Side-chain substitutions in a minibinder against Skp

The target was the bacterial molecular chaperone Skp.

Target sequence: MKKVVNSALLILSMLAVPFAANAADKIVVVDMQKVFEQLPQRETVAQAINAEFGDRIAEVQKMQDDLRADMEKQQRDAALMNDKQKTDLARQIEGAQADLQLKGKALDEDLRRRQGEEQNKLLMQVQQAINALAEKEQYDLIIQRGAVVFASEKTDISDKVVEALSKGK

Starting minibinder sequence: MVSIDGNTLTVEYEGETYEFDLSDGDSFDFEEEVKEFPEEIRILIRIYLIKHYFENGEEPPPKIKAFLESEDDD

In silico complex, binder last:
């Protein structure tokens, strides 16, 4: 049986060529709902809104209570009142209803505008924190967790985003 | 007439009393339940709910949040 001549010297130069390894893209996920739910800024925003609008809310509550008291008086005391007293109370109730509607509507509009402004500020802060983390950690792509079928816990940066935003309080 | 006591929202309208359990706010369609009330009552409901969740430091349940974020242009 003849030995097979080995041509290893001709293949050796081909075997020494390393594969060029491309750097893997650093792909992470963020759960934006989790981030927004865990932001400490949410409590600060809520307290600021309550401090700004608390007196107006209390005024509306008092106007409703006073209106209820007048309506109960109208019902309870109808037989004890003369025609002028009945007319004066009815006009007072109608005026109080109109005032409550005006003040309630203005307050509702101002509250909704203010909440919208704060939500937009929070969204911008979250985007800025995400961009800063991406630059620092060299992330190439960040995907909303809801858009993926699977992501490991190590690829989920939601807690890091919450942590970064906690310093911006 | 609108009030909140604990987790119970109470609406008194046209001689009837309506109660809503806010601790179980996802078990029913809140927006559908309140849509038959006049605009002025729905405004008061929004104001009282906003105050309630401020004071508790809580996020409103999704169905209540949808009501709070809707607009009524009447």
């Amino acid at each position: 049986m003849k030995k097979v001549v080995n041509s290893a010297l001709l293949i050796l130069s081909m075997l020494a060529v390393p594969f060029a390894a491309n750097a893997a893209d650093k792909i992470v996920v963020v759960d934006m709902q989790k981030v927004f739910e865990q932001l400490p800024q949410r409590e600060t925003v809520a307290q600021a809104i309550n401090a700004e609008f608390g007196d107006r809310i209390a005024e509306v509550q008092k106007m409703q209570d006073d209106l209820r008291a007048d309506m109960e008086k109208q019902q309870r005391d109808a037989a004890l009142m003369n025609d002028k007293q009945k007319t004066d109370l009815a006009r007072q109730i109608e005026g109080a209803q109109a005032d409550l509607q005006l003040k309630g509507k203005a307050l509702d509009e101002d509250l909704r505008r203010r909440q919208g402004e704060e939500q937009n500020k929070l969204l911008m802060q979250v985007q800025q924190a995400i961009n800063a983390l991406a630059e620092k950690e060299q992330y190439d792509l960040i995907i909303q967790r809801g858009a993926v079928v699977f992501a490991s816990e190590k690829t989920d940066i939601s807690d890091k985003v919450v942590e970064a935003l906690s310093k911006g309080k | 007439m609108v009030s909140i006591d604990g987790n119970t929202l109470t609406v008194e309208y046209e001689g009837e009393t309506y109660e809503f359990d806010l601790s179980d706010g996802d078990s029913f369609d809140f927006e559908e339940e309140v849509k038959e009330f006049p605009e002025e009552i729905r405004i008061l409901i929004r104001i009282y709910l906003i105050k309630h969740y401020f004071e508790n430091g809580e996020e409103p349940p999704p169905k209540i949040k949808a009501f709070l974020e809707s607009e009524d242009d009447d």

All structures and binding outcomes described here were predicted by computation, not measured.

The first step changed the binder's glutamate 39 to methionine, leucine 44 to phenylalanine and tyrosine 48 to lysine, and gave a far poorer predicted binder. In the parent, these second-helix residues had made a salt bridge to target Lys105, a nonpolar contact with target Leu100, and contacts with target Gln61 and Gln64, respectively. The variant could not be placed reliably on Skp, so the damage could not be traced to any one substitution.

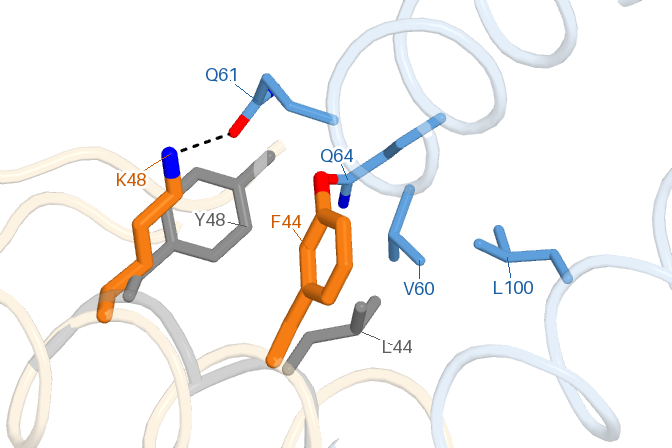
Leucine 44 to phenylalanine and tyrosine 48 to lysine, with old side chains in gray, new ones in orange, and target Val60, Gln61, Gln64 and Leu100 in blue. These views use one predicted model apiece and draw its polar contacts as dashes; the text counts only contacts that most of the models share.

Phenylalanine 37 to leucine, in a binder loop, was predicted to bind better and became the new parent. Neither side chain touched Skp consistently, and binder Lys51 lost its contact with target Gln61, so the contacts did not explain the gain.

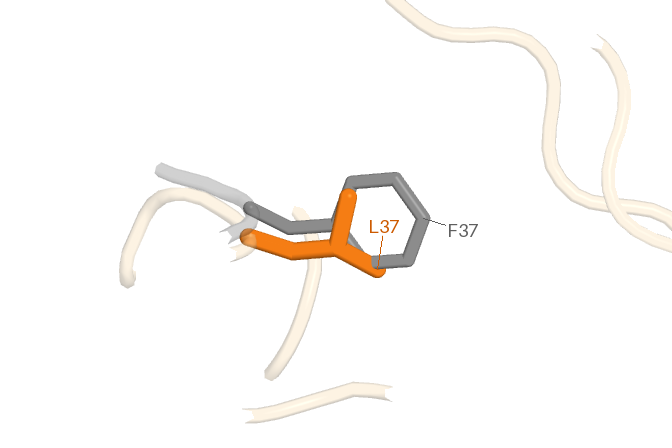
Phenylalanine 37 to leucine, with no target residue near enough to draw.

The next step combined glutamate 12 to glutamine, leucine 44 to isoleucine and lysine 51 to tryptophan, and was expected to reduce affinity. The tryptophan spread across target Ile49, Asn50, Phe53, Gly54 and Ile57, where the lysine had met only Ile57. However, binder position 12 lost a salt bridge to target Arg68, and position 44 now only grazed target Leu100. Broader contact at one site did not make a better design overall.

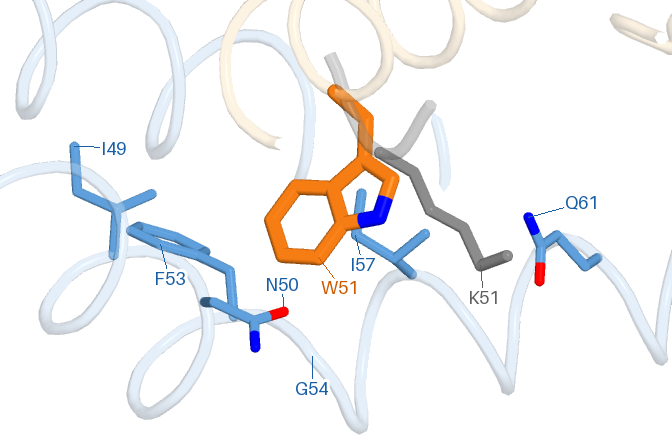
Lysine 51 to tryptophan, beside target Ile49, Asn50, Phe53, Gly54 and Ile57.

Lysine 51 to proline made a poorer predicted binder. Both side chains rested against target Ile57, so the cost may have lain in the binder's second helix. Proline lacks the backbone hydrogen needed for helical hydrogen bonding and tends to introduce a kink.

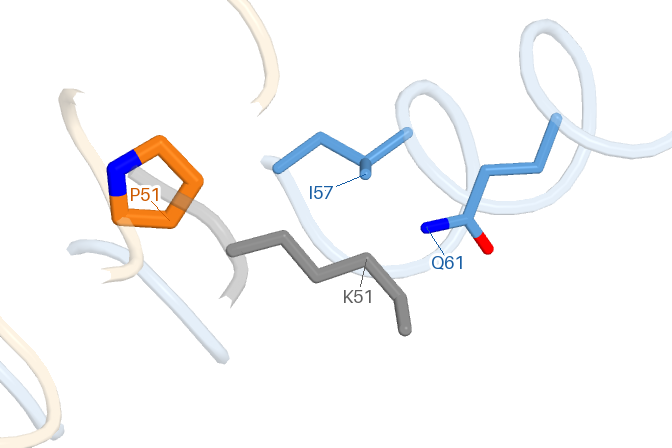
Lysine 51 to proline, near target Ile57 and Gln61.

With leucine 44 to isoleucine, arginine 46 to tyrosine and glutamate 59 to arginine, the design was predicted to bind worse. Binder position 44 still met target Leu100. The tyrosine lay against target Asp108, Leu111 and Arg112 and hydrogen-bonded to Gln115, but gave up a salt bridge to Asp108. The new arginine reached the backbone of target Glu37, yet put a positive charge beside target Arg42, formerly the glutamate's partner. Losing two charge pairs plausibly outweighed the new contacts.

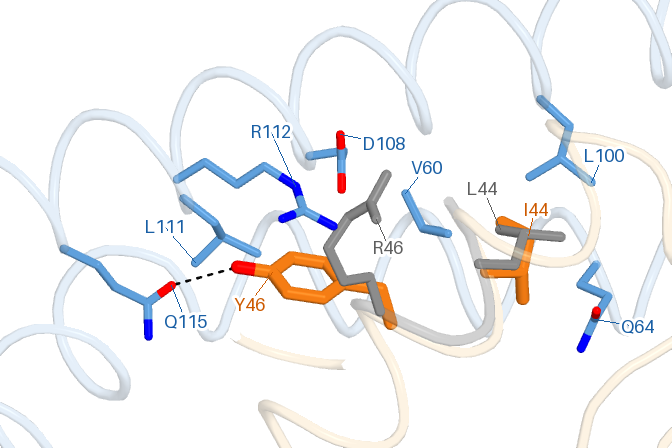
Arginine 46 to tyrosine and leucine 44 to isoleucine, with target residues including Leu100, Asp108, Arg112 and Gln115.

Valine 2 to alanine, glutamate 40 to aspartate, isoleucine 43 to leucine and glutamate 59 to arginine came together, and were expected to reduce affinity sharply. No dependable model of the complex emerged. In the parent, binder Ile43 had covered target Gly104, Lys105 and Asp108, and binder Glu59 had paired with target Arg42. The altered shape or the reversed charge could have mattered, but neither was isolated.

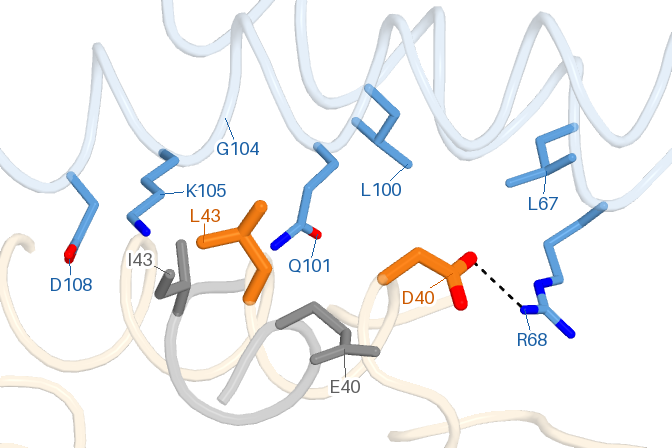
Isoleucine 43 to leucine and glutamate 40 to aspartate, with target residues including Gln101, Gly104, Lys105 and Asp108.

Changing glutamate 40 to leucine, glutamate 58 to leucine and glutamate 59 to methionine produced a better predicted binder, which was carried forward. The binder shifted on Skp. Its Leu40 settled against target Leu100 and Gln101, where the glutamate had only brushed Gln101. In the loop, the previously unengaged position 58 met target Val45 and Leu122 and made a backbone hydrogen bond to Gln119. Binder Met59 traded the salt bridge with target Arg42 for contacts with Phe36, Gln119 and Leu123 and a backbone hydrogen bond to Gln33. Nonpolar side chains probably suited these greasy patches better than carboxylates, which are costly to remove from water.

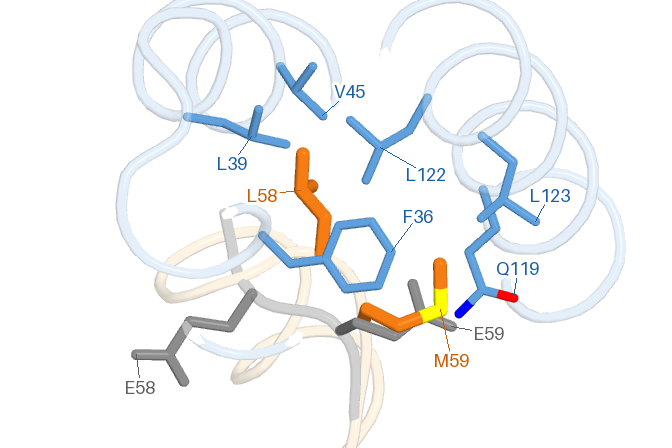
Glutamate 59 to methionine and glutamate 58 to leucine, with the old binder laid onto the new pose near target Phe36, Val45, Gln119, Leu122 and Leu123.

Glutamate 31 to lysine left predicted binding about the same, and the parent was kept. This first-helix position had no lasting contact with Skp under either charge, which probably explained the tolerance.

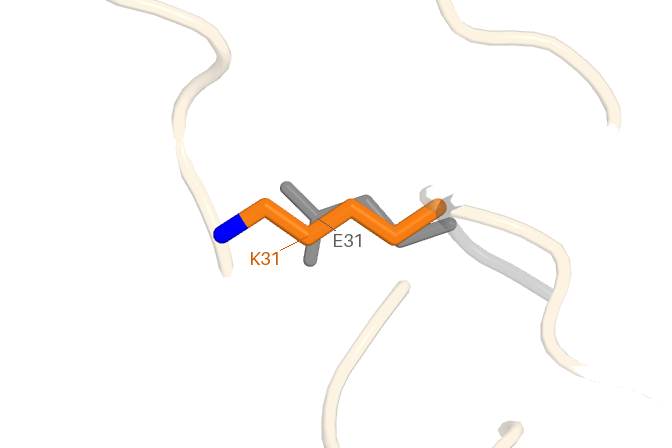
Glutamate 31 to lysine, with no target residue within drawing range.

Leucine 40 to isoleucine made little difference to expected affinity and was not adopted. The isoleucine kept the contacts with target Leu100 and Gln101 and added Gln97, suggesting that this patch accepted either branched shape.

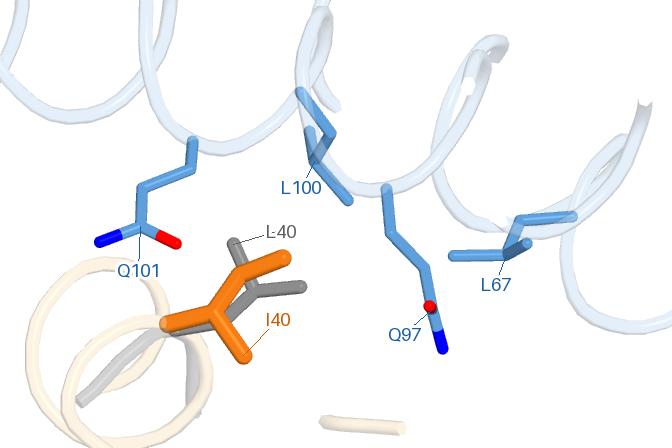
Leucine 40 to isoleucine, among target Leu67, Gln97, Leu100 and Gln101.

The following step changed glutamate 39 to serine, lysine 65 to glutamine, glutamate 69 to arginine and serine 70 to threonine. It was expected to enhance affinity and became the parent. Binder positions 39 and 65 kept their hydrogen bonds to target Gln101 and Gln119, now with uncharged side chains, while position 69 stayed at the fringe. Binder Thr70 gained a backbone hydrogen bond to target Arg112, and loop positions 58 and 59 added contacts with target Glu118 and Leu122. No single substitution could be credited.

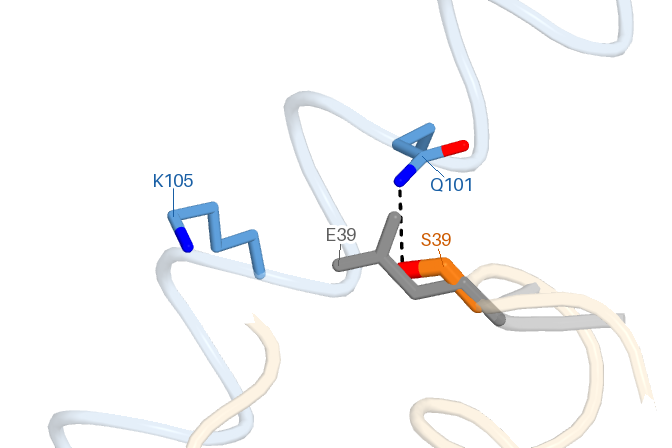
Glutamate 39 to serine, beside target Gln101 and Lys105.

Proline 62 to alanine, in the binder's third helix, was predicted to bind about as well as the parent and was not retained. Neither residue made a steady contact with Skp.

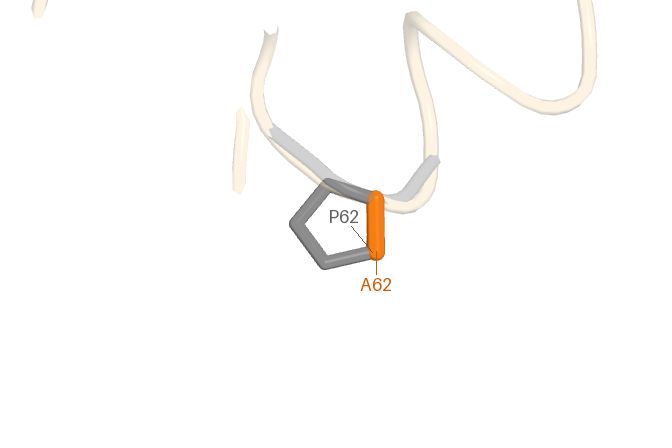
Proline 62 to alanine, with no target residue close enough to show.

Isoleucine 43 to glutamate was expected to reduce affinity. The isoleucine had lain over target Gln101, Gly104 and Lys105. The glutamate kept only Lys105 of these and pressed against the negatively charged target Asp108, while binder Ser39 lost its hydrogen bond. A glycine leaves a shallow hollow on a helix, and a nonpolar side chain probably filled this one better than an acid facing another acid.

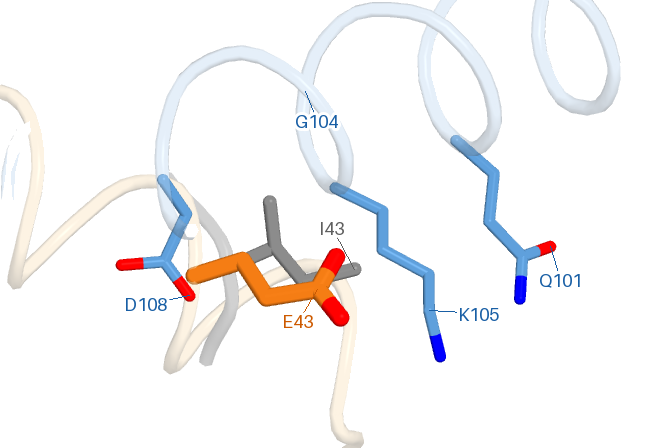
Isoleucine 43 to glutamate, with target Gln101, Gly104, Lys105 and Asp108.

Leucine 40 to histidine, phenylalanine 54 to isoleucine and glutamate 71 to arginine together made a much poorer predicted binder. The phenylalanine had spanned target Ile49, Arg114, Gln115 and Glu118, whereas the smaller isoleucine reached only Ala46 and Ile49. The histidine let go of target Leu100, and the arginine brought a like charge against target Arg112. Any of these could have contributed.

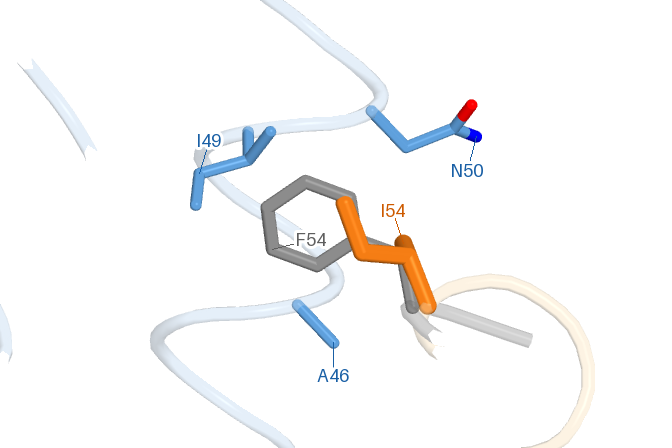
Phenylalanine 54 to isoleucine, with the old binder laid onto the new pose beside target Ala46, Ile49 and Asn50.

A variant with isoleucine 43 to glycine, leucine 58 to isoleucine and glutamate 71 to aspartate was predicted to bind worse. The aspartate gained a salt bridge to target Arg112, but the glycine had no side chain to cover target Gly104 and may also have loosened its helix. Binder position 58 lost target Glu118, Gln119 and Leu122 and merely skimmed Arg42. One new charge pair apparently could not repay the lost packing.

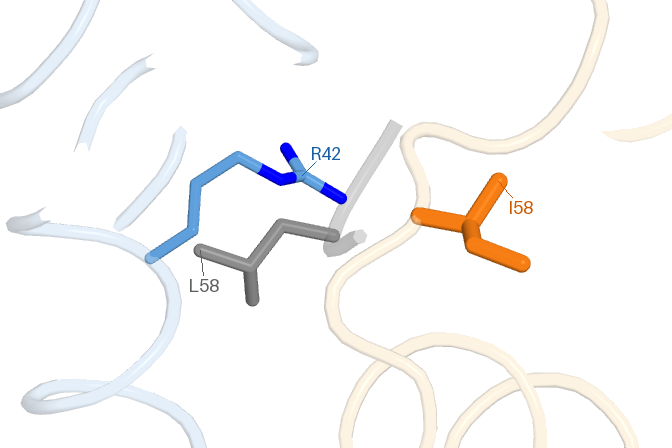
Leucine 58 to isoleucine, with the old binder superimposed on the new pose near target Arg42.

Glutamate 12 to leucine left expected affinity essentially unchanged, so the parent stayed. By this stage the glutamate, on the binder's second strand, only brushed target Arg68, and little seemed to be lost when the leucine made no steady contact.

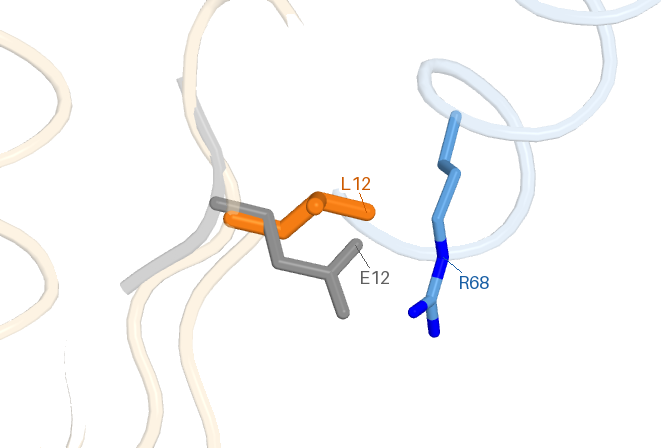
Glutamate 12 to leucine, near target Arg68.

Combining glutamate 12 to arginine, arginine 46 to glutamine and isoleucine 47 to alanine gave a design predicted to bind far worse. It had no trustworthy placement on Skp. In the parent, binder Arg46 had formed a salt bridge with target Asp108, and binder Ile47 had nestled among target Gly104, Leu107, Asp108 and Leu111. Removing a charge pair and nonpolar bulk side by side probably undermined the middle of the interface.

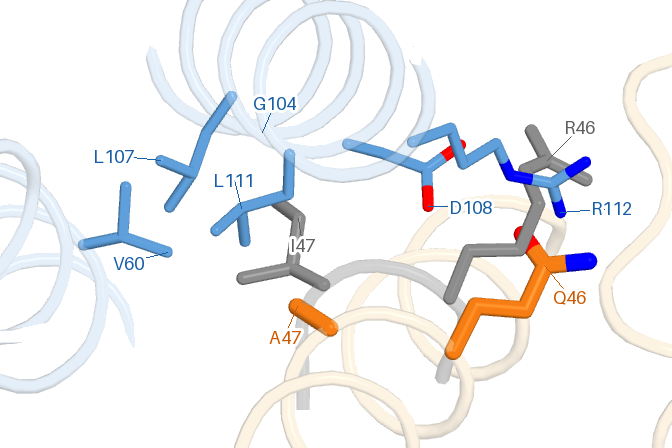
Isoleucine 47 to alanine and arginine 46 to glutamine, with target residues including Gly104, Leu107, Asp108 and Leu111.

Another step changed isoleucine 43 to valine, isoleucine 47 to leucine, glutamate 55 to aspartate and glutamate 71 to phenylalanine, and was expected to reduce affinity greatly. The binder moved, and neither position 43 nor 47 still covered target Gly104. The valine met only target Asp108, and the leucine met target Ile57 and Leu107. The aspartate had no regular partner, while the phenylalanine leaned on target Arg112. The two isoleucine substitutions were chemically mild, so exact shape may have mattered here, although neither was tested alone.

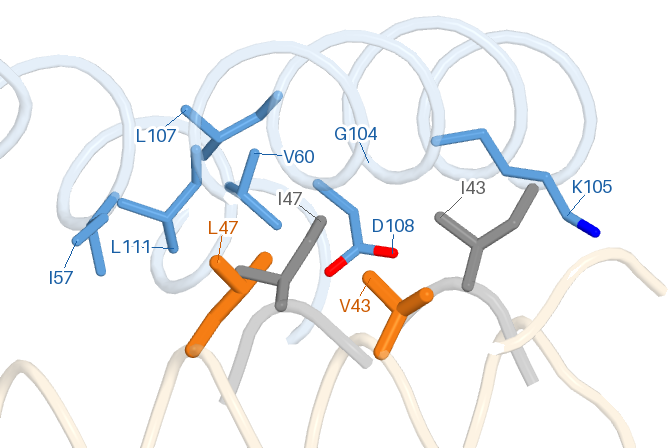
Isoleucine 47 to leucine and isoleucine 43 to valine, with target residues including Ile57, Gly104, Leu107 and Asp108.

Leucine 58 to glutamate, a return to the starting residue, yielded a poorer predicted binder. The contacts with target Glu118 and Leu122 and the backbone hydrogen bond to Gln119 gave way to a faint touch on target Arg42. Binder Ile50 and Phe54 lost contacts as well. This single substitution supported a role for the leucine itself, perhaps in holding down both the loop and the neighboring end of the helix.

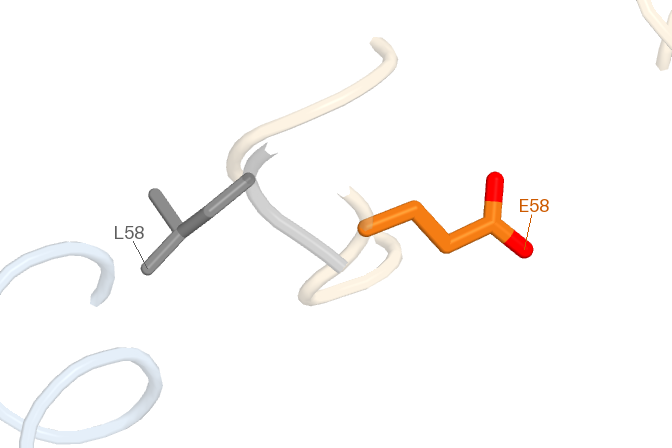
Leucine 58 to glutamate, with the old binder laid onto the new pose and no target residue near enough to draw.

The best design overall carried Leu37, Ser39, Leu40, Leu58, Met59, Gln65, Arg69 and Thr70 in place of the starting residues. It was a far better predicted binder than the starting design, and its interface was modelled with confidence.

Final minibinder sequence: MVSIDGNTLTVEYEGETYEFDLSDGDSFDFEEEVKELPSLIRILIRIYLIKHYFENGLMPPPKIQAFLRTEDDD

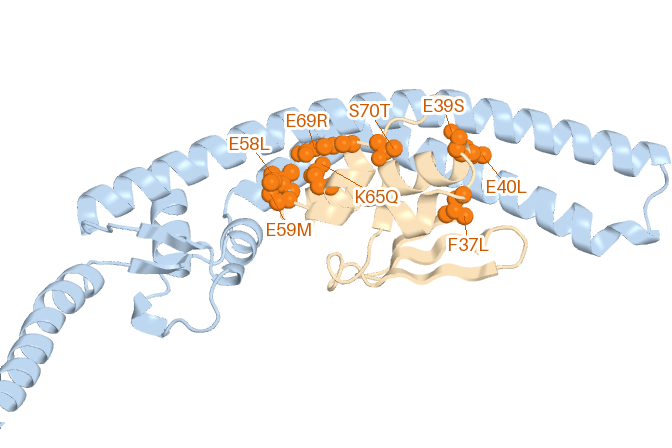
The whole final complex, with the target in pale blue, the binder in pale orange and side chains that differ from the start as orange spheres.

The predictions favored a largely nonpolar face on the binder's second helix, laid along the target helix from Leu100 to Glu118. Isoleucines at binder positions 43 and 47 covered the area around target Gly104, with leucine or isoleucine at 40 and leucine at 44 against target Leu100. Binder Ile50 met target Leu111, and binder Phe54 bridged to target Ile49. Beyond the helix, the predictions preferred leucine at 58, accompanied by methionine at 59, against the patch around target Phe36 and Leu122. They also favored leucine at 37, for no reason visible in the contacts.

Around this core, the favored design paired binder Arg46 with target Asp108 and used uncharged hydrogen-bonding side chains at 39, 48 and 65 for target Gln101, Gln64 and Gln119. Binder positions 12, 31 and 62 tolerated the single substitutions tried. The predictions argued most directly against glutamate at 43 or 58 and proline at 51. Less directly, because those substitutions came in groups, they argued against shrinking or reshaping the side chains at 43, 47 and 54, giving up the arginine at 46, or placing new positive charges beside target Arg42 and Arg112.